Substitutions in a minibinder against a Theileria SNF7 homologue

The target is a putative endosome sorting protein (SNF7 homologue) from Theileria.

Target sequence: MVFGFGKNKKSPVKDVSKAKKTEIDLALANSENTLNYLTKKQEILENKINECVNLALECSKRNDKANALSHLRRKKLLTNELNKLRSTLIALETQSIALEGAQMQHMAISALSDSLHAQKYLQSSIDSNKFDDLLDELEESKEIQQEILDTMTSNLSSNLEVTNPSYIIHSLFPSLRMN

Starting binder: SRDERARDEQLESLLRQDVQTFERIEEMAEEEIKKSGGGGESRRRLEEAKEAVAAQMNKRRNLVRRFQERMSS

In silico complex, binder last:
């Protein structure tokens, strides 16, 4: 791992940056498809839960306690599944939003860099320390974004691991196991 | 569960850290807009960047609120 001043702050990896932008765009598109799929699954689960309630009510009207309890047991299982799905949805949405910022960070840095070059030409005093500090923070953020991207790309093999956010979080933040 | 709470706390921390970074970007853009004076392409790009950063911060603040609502229920 390299800090922002290991070699030279002025040498960003432009060729890797272009390939990374394409990789991020692909990961975000796949995440959107996954979010759409899970949102539809959430709707299906909600409808099934409502069906369980209605069936239990019909059984109760007939004094059929055994079948009413069976429907309520199924409702409880579906509700647990729904809660897990909702947790997965917010975790995936959060990871997608974290990656969306890469393009905004790039745009903001380019605009700031252009403005700073114009100020140098006019001989204005610019606090380059603040800009260098921002570049260092963004370089550290790129490491986190790369870990998110690697996790999302490895889950593209069409298994259900993308629906288990604890796996993704542990791969992104190994130090979370500390006290 | 404990694993879900730890995950939610880490995601919230990530969102708050991102908000702080975007706040610094927004502040620097505002300072450069004031220094650049009138119009021009550079000023236009800085204003677009500021708006985009504000939108990103709002998305993250909304998610933090959703995490806090989940943990309080």
């Amino acid at each position: 791992m390299v800090f922002g001043f290991g070699k030279n702050k002025k040498s960003p990896v432009k060729d890797v940056s272009k390939a990374k932008k394409t990789e991020i765009d692909l990961a975000l598109a796949n995440s959107e498809n996954t979010l759409n799929y899970l949102t539809k699954k959430q709707e299906i689960l909600e409808n099934k839960i409502n069906e369980c309630v209605n069936l239990a009510l019909e059984c109760s009207k007939r004094n059929d306690k055994a079948n009413a309890l069976s429907h309520l047991r199924r409702k409880k299982l579906l509700t647990n599944e729904l809660n897990k799905l909702r947790s997965t949805l917010i975790a995936l949405e959060t990871q997608s939003i974290a990656l969306e910022g890469a393009q905004m960070q790039h745009m903001a840095i380019s605009a700031l860099s252009d403005s700073l070059h114009a100020q140098k030409y006019l001989q204005s005093s610019i606090d380059s320390n603040k800009f260098d500090d921002l570049l260092d923070e963004l370089e550290e953020s790129k490491e986190i974004q790369q870990e998110i991207l690697d996790t999302m790309t490895s889950n593209l093999s069409s298994n259900l691991e993308v629906t288990n956010p604890s796996y993704i979080i542990h791969s992104l933040f190994p130090s979370l196991r500390m006290n | 569960s404990r694993d879900e709470r730890a995950r939610d706390e880490q995601l919230e921390s990530l969102l708050r850290q991102d908000v702080q970074t975007f706040e610094r970007i927004e502040e620097m853009a505002e300072e450069e807009i004031k220094k650049s004076g009138g119009g021009g392409e550079s000023r236009r790009r800085l204003e677009e960047a500021k708006e985009a950063v504000a939108a990103q911060m709002n998305k993250r603040r909304n998610l933090v609120r959703r995490f806090q609502e989940r943990m309080s229920s």

All structures and binding effects described here are computational predictions, not measurements.

1. L14A leaves predicted binding essentially unchanged. Leu14, on the binder's first helix, only grazes target Ile144, while alanine rests against target Gln145. The binder shifts, gaining contacts with target Ser141, Ile148 and Thr151 and losing others with Ala91, Thr94 and Glu137. These may cancel out, and the starting design remains the running best.

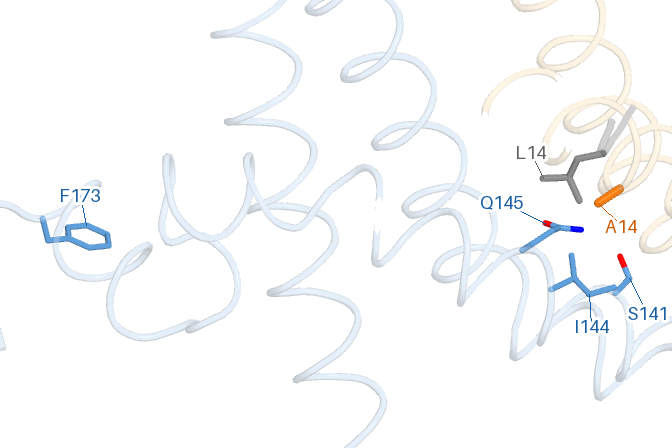
L14A near target Ser141, Ile144 and Gln145, with the old side chain in gray, the new one in orange and target residues in blue. Throughout, dashed lines are the polar contacts of just the one model drawn; only those that persist from model to model count as bonds in the text.

2. E48I is predicted to be tolerated. Glu48, on the binder's second helix, hardly reaches target Met107, and isoleucine finds no lasting partner. A hydrophobic side chain seems to offer little when it has nothing to lie against, so Glu48 stays.

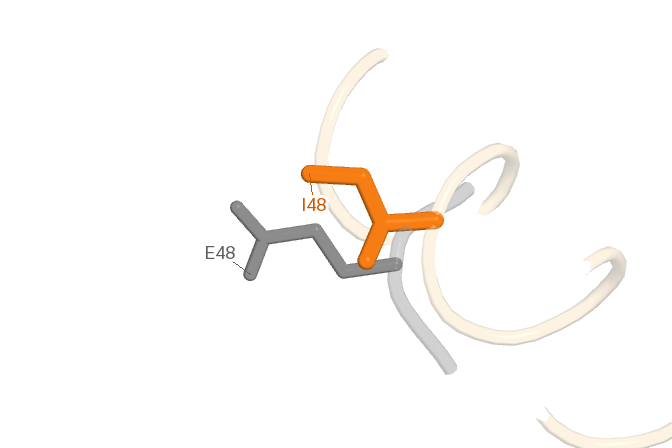
E48I, with no target residue near enough to draw.

3. With R24K, no real change in affinity is expected. Lysine keeps the salt bridge that binder Arg24 makes with target Glu137, though it loses the additional packing. Either positive side chain appears adequate, and the arginine is retained.

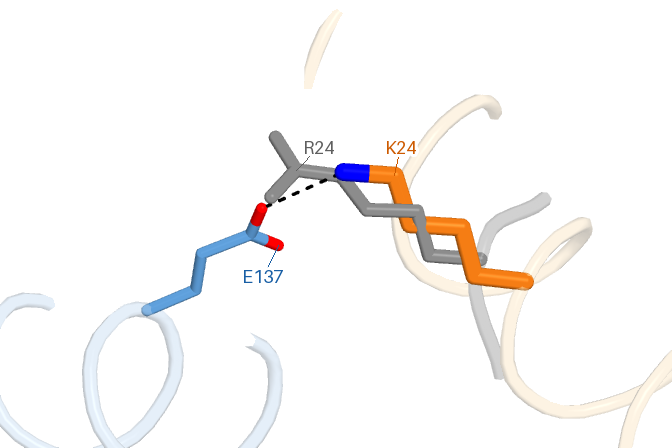
R24K beside target Glu137.

4. E32D is predicted to bind worse. Glu32, on the first helix, lies against target Ser115 and hydrogen-bonds to it, whereas the aspartate variant cannot be placed reliably on the target. Aspartate has the same charge but is one methylene shorter, so reach may be the problem. The substitution is dropped.

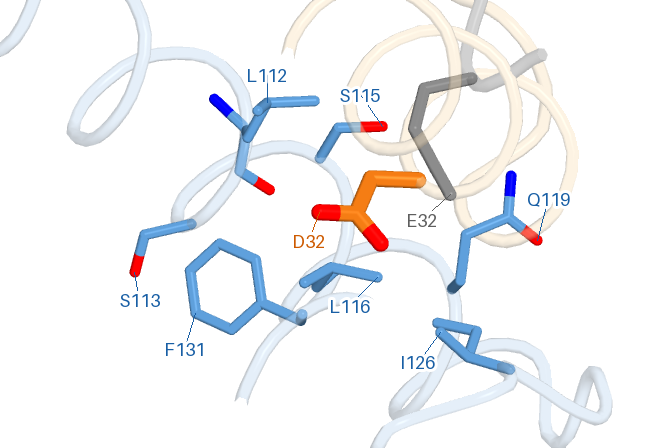
E32D, laid onto the earlier design's pose, with target Leu112, Ser115, Gln119 and Ile126.

5. D18E+R45L+L46I is expected to reduce affinity and is discarded. In the running best, binder Asp18 only brushes target Ala98. Arg45 hydrogen-bonds to target Ser110, touches Ala111 and forms a salt bridge with Asp114, while binder Leu46 sits against target Ala111 and Leu112. Leucine at 45 can make neither polar interaction, which is a plausible cost, but the variant's placement is uncertain and no substitution is isolated.

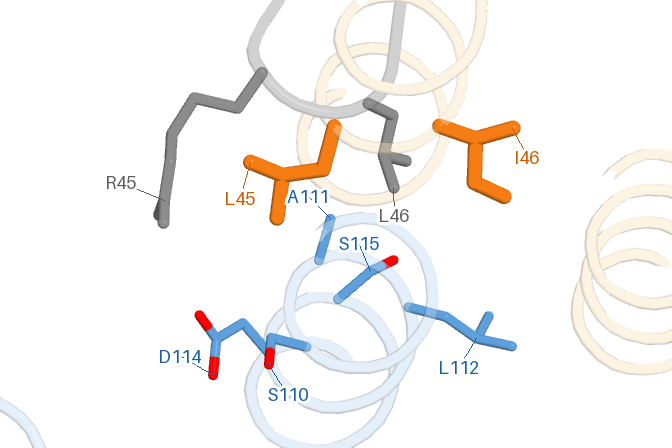
R45L and L46I with target Ser110, Ala111, Leu112, Asp114 and Ser115.

6. L46F is predicted to be damaging. Binder Leu46 fits against target Ala111 and Leu112, and with phenylalanine no dependable binding arrangement emerges. Both variants that replace this leucine fare worse, hinting that its shape matters as well as its hydrophobicity, although only this one tests the position alone. Leu46 stays.

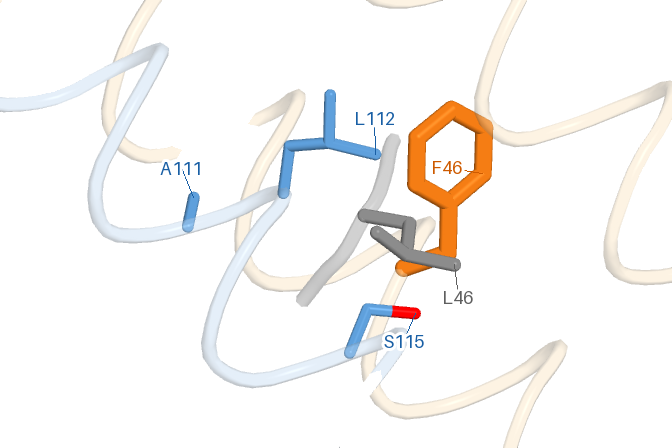
L46F next to target Ala111, Leu112 and Ser115.

7. A29L is predicted to bind far better and becomes the running best. Ala29, on the first helix, scarcely reaches target Leu112, while leucine packs against it, probably filling a gap with well-matched hydrophobic surface. Farther along the helix, binder Arg7 picks up target Thr151 and Met152, and binder Gln10 picks up Ile148, as contacts with target Ala91, Thr94 and Gln105 disappear. The gain may therefore also reflect how the whole helix sits.

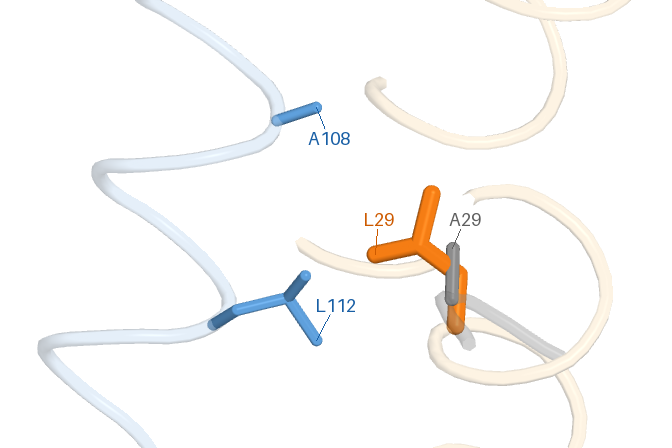
A29L with target Ala108 and Leu112.

8. For R24N+E48F+A49W, predicted binding is reduced. Binder Asn24 still touches target Glu137 but cannot form the salt bridge. Phe48 now lies against target Met107, and Trp49 extends alanine's contacts with target Met107 and Ala108 to Met104 and Ala111. Despite that extra contact, the binder shifts and loses interactions near its N-terminus. The large rings may wedge it out of position, or the lost charge may matter. None of the three is kept.

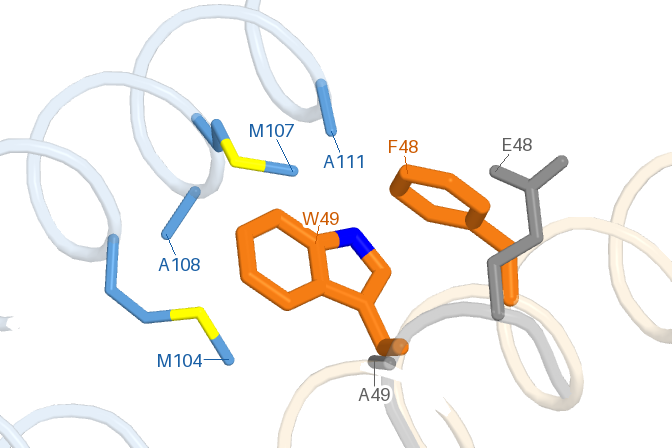
A49W and E48F with target Met104, Met107, Ala108 and Ala111, the old binder laid onto the new pose.

9. L14I+Q56M+R60N is predicted to bind worse and is set aside. In the running best, binder Leu14 lies against target Ser141, Ile144 and Gln145, none of which isoleucine holds. On the second helix, Met56 keeps glutamine's contacts with target Glu100 and Met104 but trades Gly101 for Ile97. Binder Arg60 rests on target Ile97 and hydrogen-bonds to its backbone, whereas the shorter asparagine only skims it. Any of these losses could contribute.

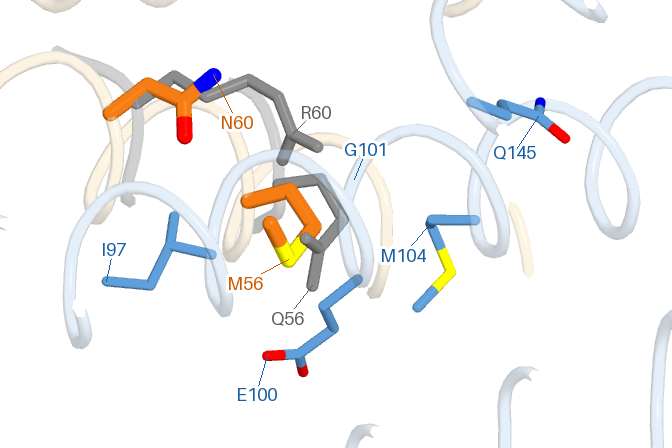
Q56M and R60N with target Ile97, Glu100, Gly101 and Met104.

10. D8Y+F22M+R45K is expected to enhance affinity, and all three substitutions enter the running best. Binder Asp8 hardly meets target Ile90, but tyrosine lays its ring against Ile90 and Met152 and hydrogen-bonds to target Ser87. The flexible Met22 keeps phenylalanine's contact with target Met104 and adds Leu138. Lys45 preserves the salt bridge to target Asp114, touches Ser110 and Ala111, and hydrogen-bonds to Ser110. Each looks helpful, so the credit belongs to the set.

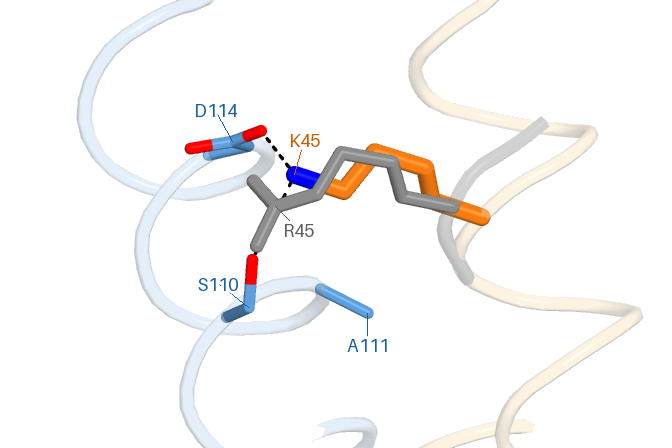
R45K with target Ser110, Ala111 and Asp114.

11. Predicted binding is improved with F67I, giving a new running best. Phenylalanine and isoleucine both lie against target Ile90 near the end of the binder's second helix. Elsewhere, binder Thr21 gains contact with target Glu137 and binder Met28 with Lys130, while contacts with target Met152 and Ile148 are lost. The smaller side chain may let the helices settle better, but the contacts do not clearly explain the gain.

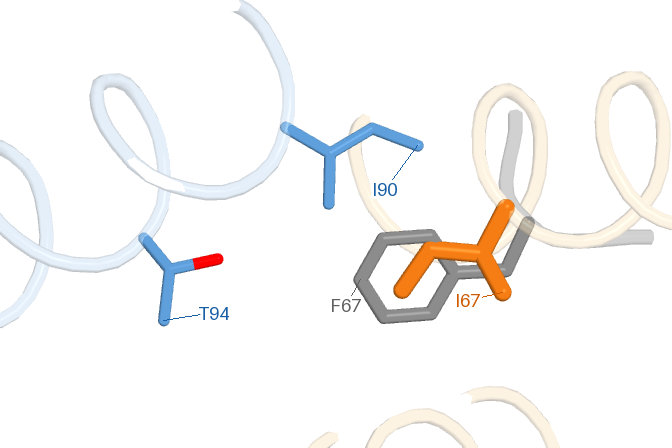
F67I near target Ile90 and Thr94.

12. E32Q is predicted to be tolerated, without displacing the running best. Binder Gln32 keeps the hydrogen bond to target Ser115 and the contact with Ile126, loses Leu112 and adds a hydrogen bond to Gln119. Taken with E32D, this suggests that length and hydrogen bonding matter more here than negative charge.

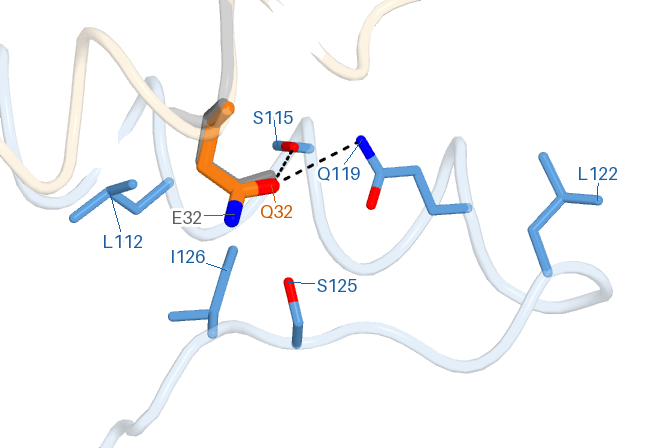
E32Q with target Leu112, Ser115, Gln119 and Ile126.

13. Q56V is expected to reduce affinity. Binder Gln56 hydrogen-bonds to target Glu100 and lies across Glu100, Gly101 and Met104. Valine loses the hydrogen bond and the Gly101 contact, and the binder shifts, pulling its Leu11 and Leu14 away from target Gln145. A short, branched side chain seems a poor match for this partly polar site, so glutamine stays.

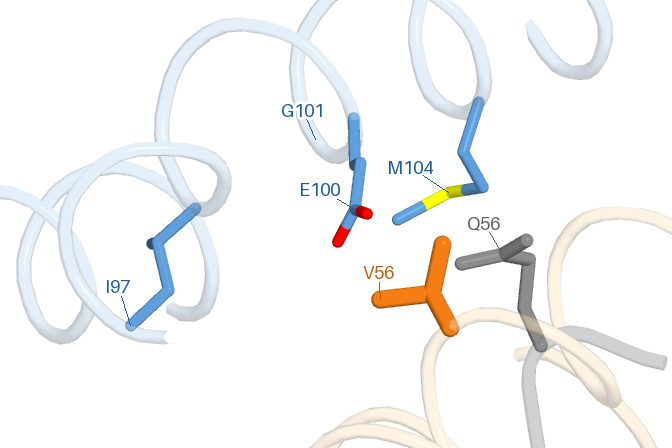
Q56V among target Ile97, Glu100, Gly101 and Met104.

14. With M28L, predicted binding is about the same. Met28, on the first helix, touches target Lys130 and Phe131, and leucine keeps only Phe131. Hydrophobic contact with that ring may be enough. Methionine is retained.

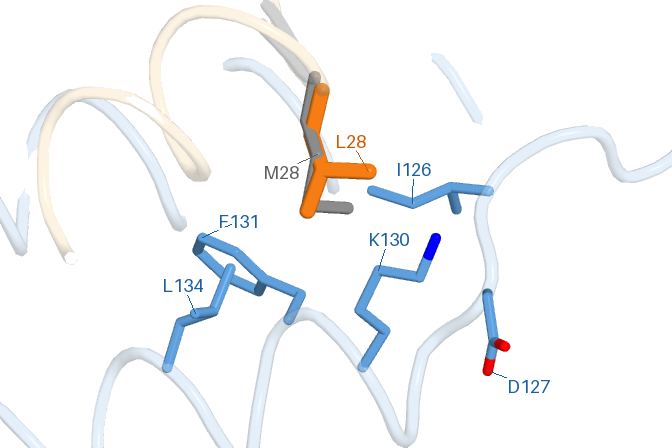
M28L near target Lys130, Phe131 and Leu134.

15. D18W+L29Y+E48H is predicted to bind far worse and is rejected. Binder Asp18 touches target Leu138 and hydrogen-bonds to Ser141 and Gln145. Trp18 loses all of this and ends up at target Leu112, the former partner of binder Leu29, which points to a substantial displacement. Neither Tyr29 nor His48 holds a target contact. Disrupting a polar anchor and a hydrophobic one together is a likely cause, though their shares cannot be separated.

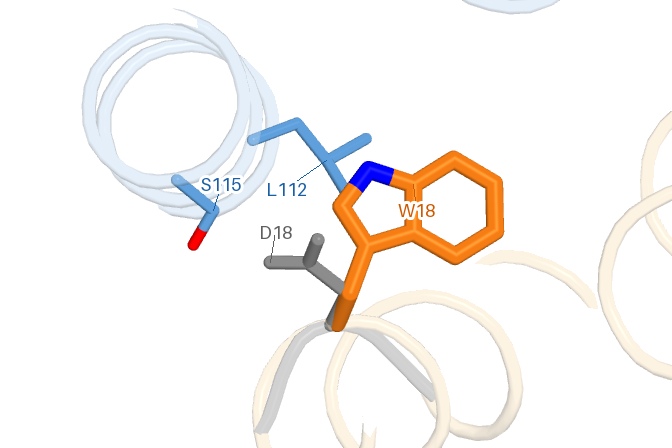
D18W with target Leu112 and Ser115, the old binder laid onto the new pose.

16. E4I makes no appreciable difference to predicted binding. Near the binder's N-terminus, glutamate only grazes target Ser87, and isoleucine only grazes target Leu156. The position appears too peripheral to matter much, and Glu4 stays.

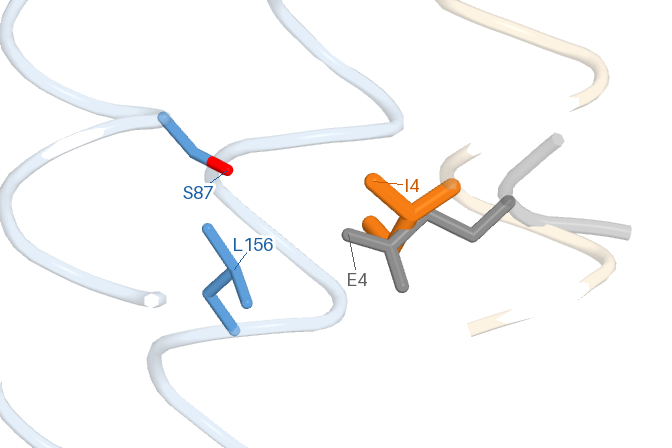
E4I with target Ser87 and Leu156.

17. Q10P+R24K+L63I is predicted to be tolerated but is not carried forward. Binder Pro10 weakens glutamine's contact with target Ile148, Lys24 touches target Leu134 as arginine does, and Ile63 keeps target Glu93 and Ile97 while losing Thr94. Proline usually disturbs a helix, so its acceptance may reflect its place toward the binder's end, or compensation from contacts gained elsewhere.

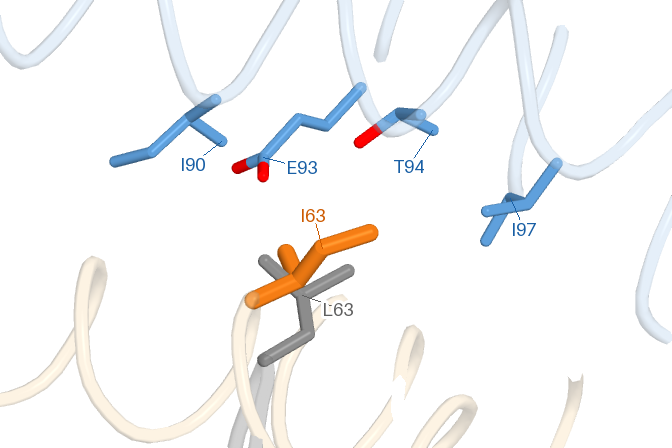
L63I with target Ile90, Glu93, Thr94 and Ile97.

18. Q56K is predicted to be damaging, and is dropped. Binder Lys56 replaces the hydrogen bond to target Glu100 with a salt bridge and keeps Met104, but loses Gly101. The binder again shifts, with Leu11 and Leu14 leaving target Gln145. Every replacement tried at 56 loses the Gly101 contact, suggesting that glutamine's fit counts for more than charge pairing.

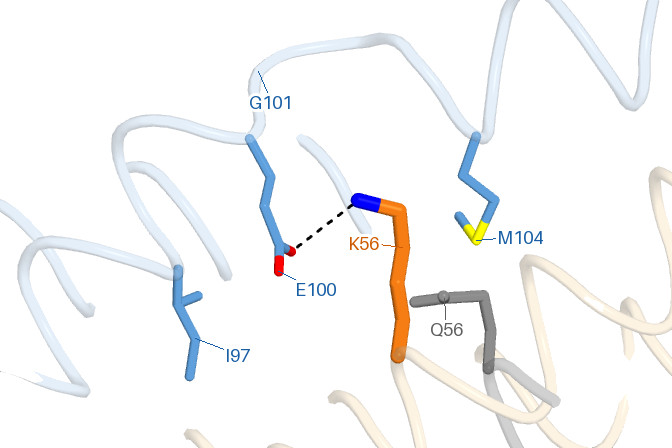
Q56K among target Ile97, Glu100, Gly101 and Met104.

The best design overall is design 11, carrying D8Y+F22M+A29L+R45K+F67I. Its interface is modelled with confidence, and it is predicted to bind far better than the starting binder.

Final binder: SRDERARYEQLESLLRQDVQTMERIEEMLEEEIKKSGGGGESRRKLEEAKEAVAAQMNKRRNLVRRIQERMSS

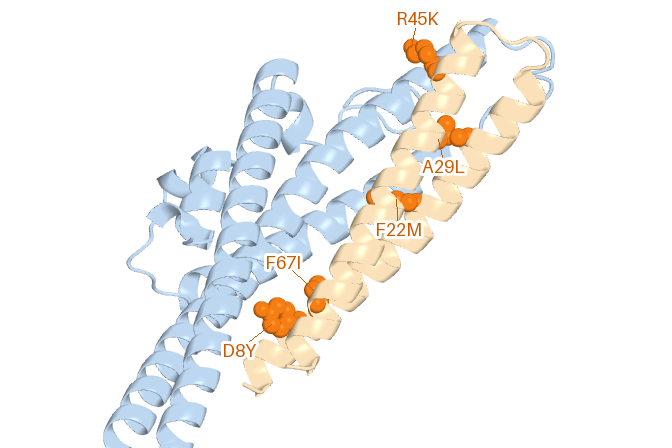
The final complex, with the target in pale blue, the binder in pale orange and side chains that differ from the start as orange spheres.

The predictions favor medium-sized hydrophobic side chains along the target's helices. The clearest case is leucine at binder position 29 against target Leu112, supported by Leu46 against target Ala111 and isoleucine at 67 against target Ile90. Methionine or leucine at 28 suits target Phe131. Binder Tyr8, reaching target Ser87, Ile90 and Met152, and binder Met22, reaching target Met104 and Leu138, are favored as part of a set that includes Lys45.

Among polar positions, the predictions favor glutamate or glutamine at 32 for target Ser115, and glutamine at 56 for target Glu100, Gly101 and Met104. They also point to a positive side chain at 45 for target Asp114, aspartate at 18 for target Ser141 and Gln145, and arginine at 60 for the backbone of target Ile97, although these were only changed in combinations.

They disfavor aspartate at 32, phenylalanine at 46, and valine or lysine at 56. Combinations placing large aromatics at 18 and 29, or at 48 and 49, also fare worse, while isoleucine at the peripheral positions 4 or 48 brings no predicted benefit.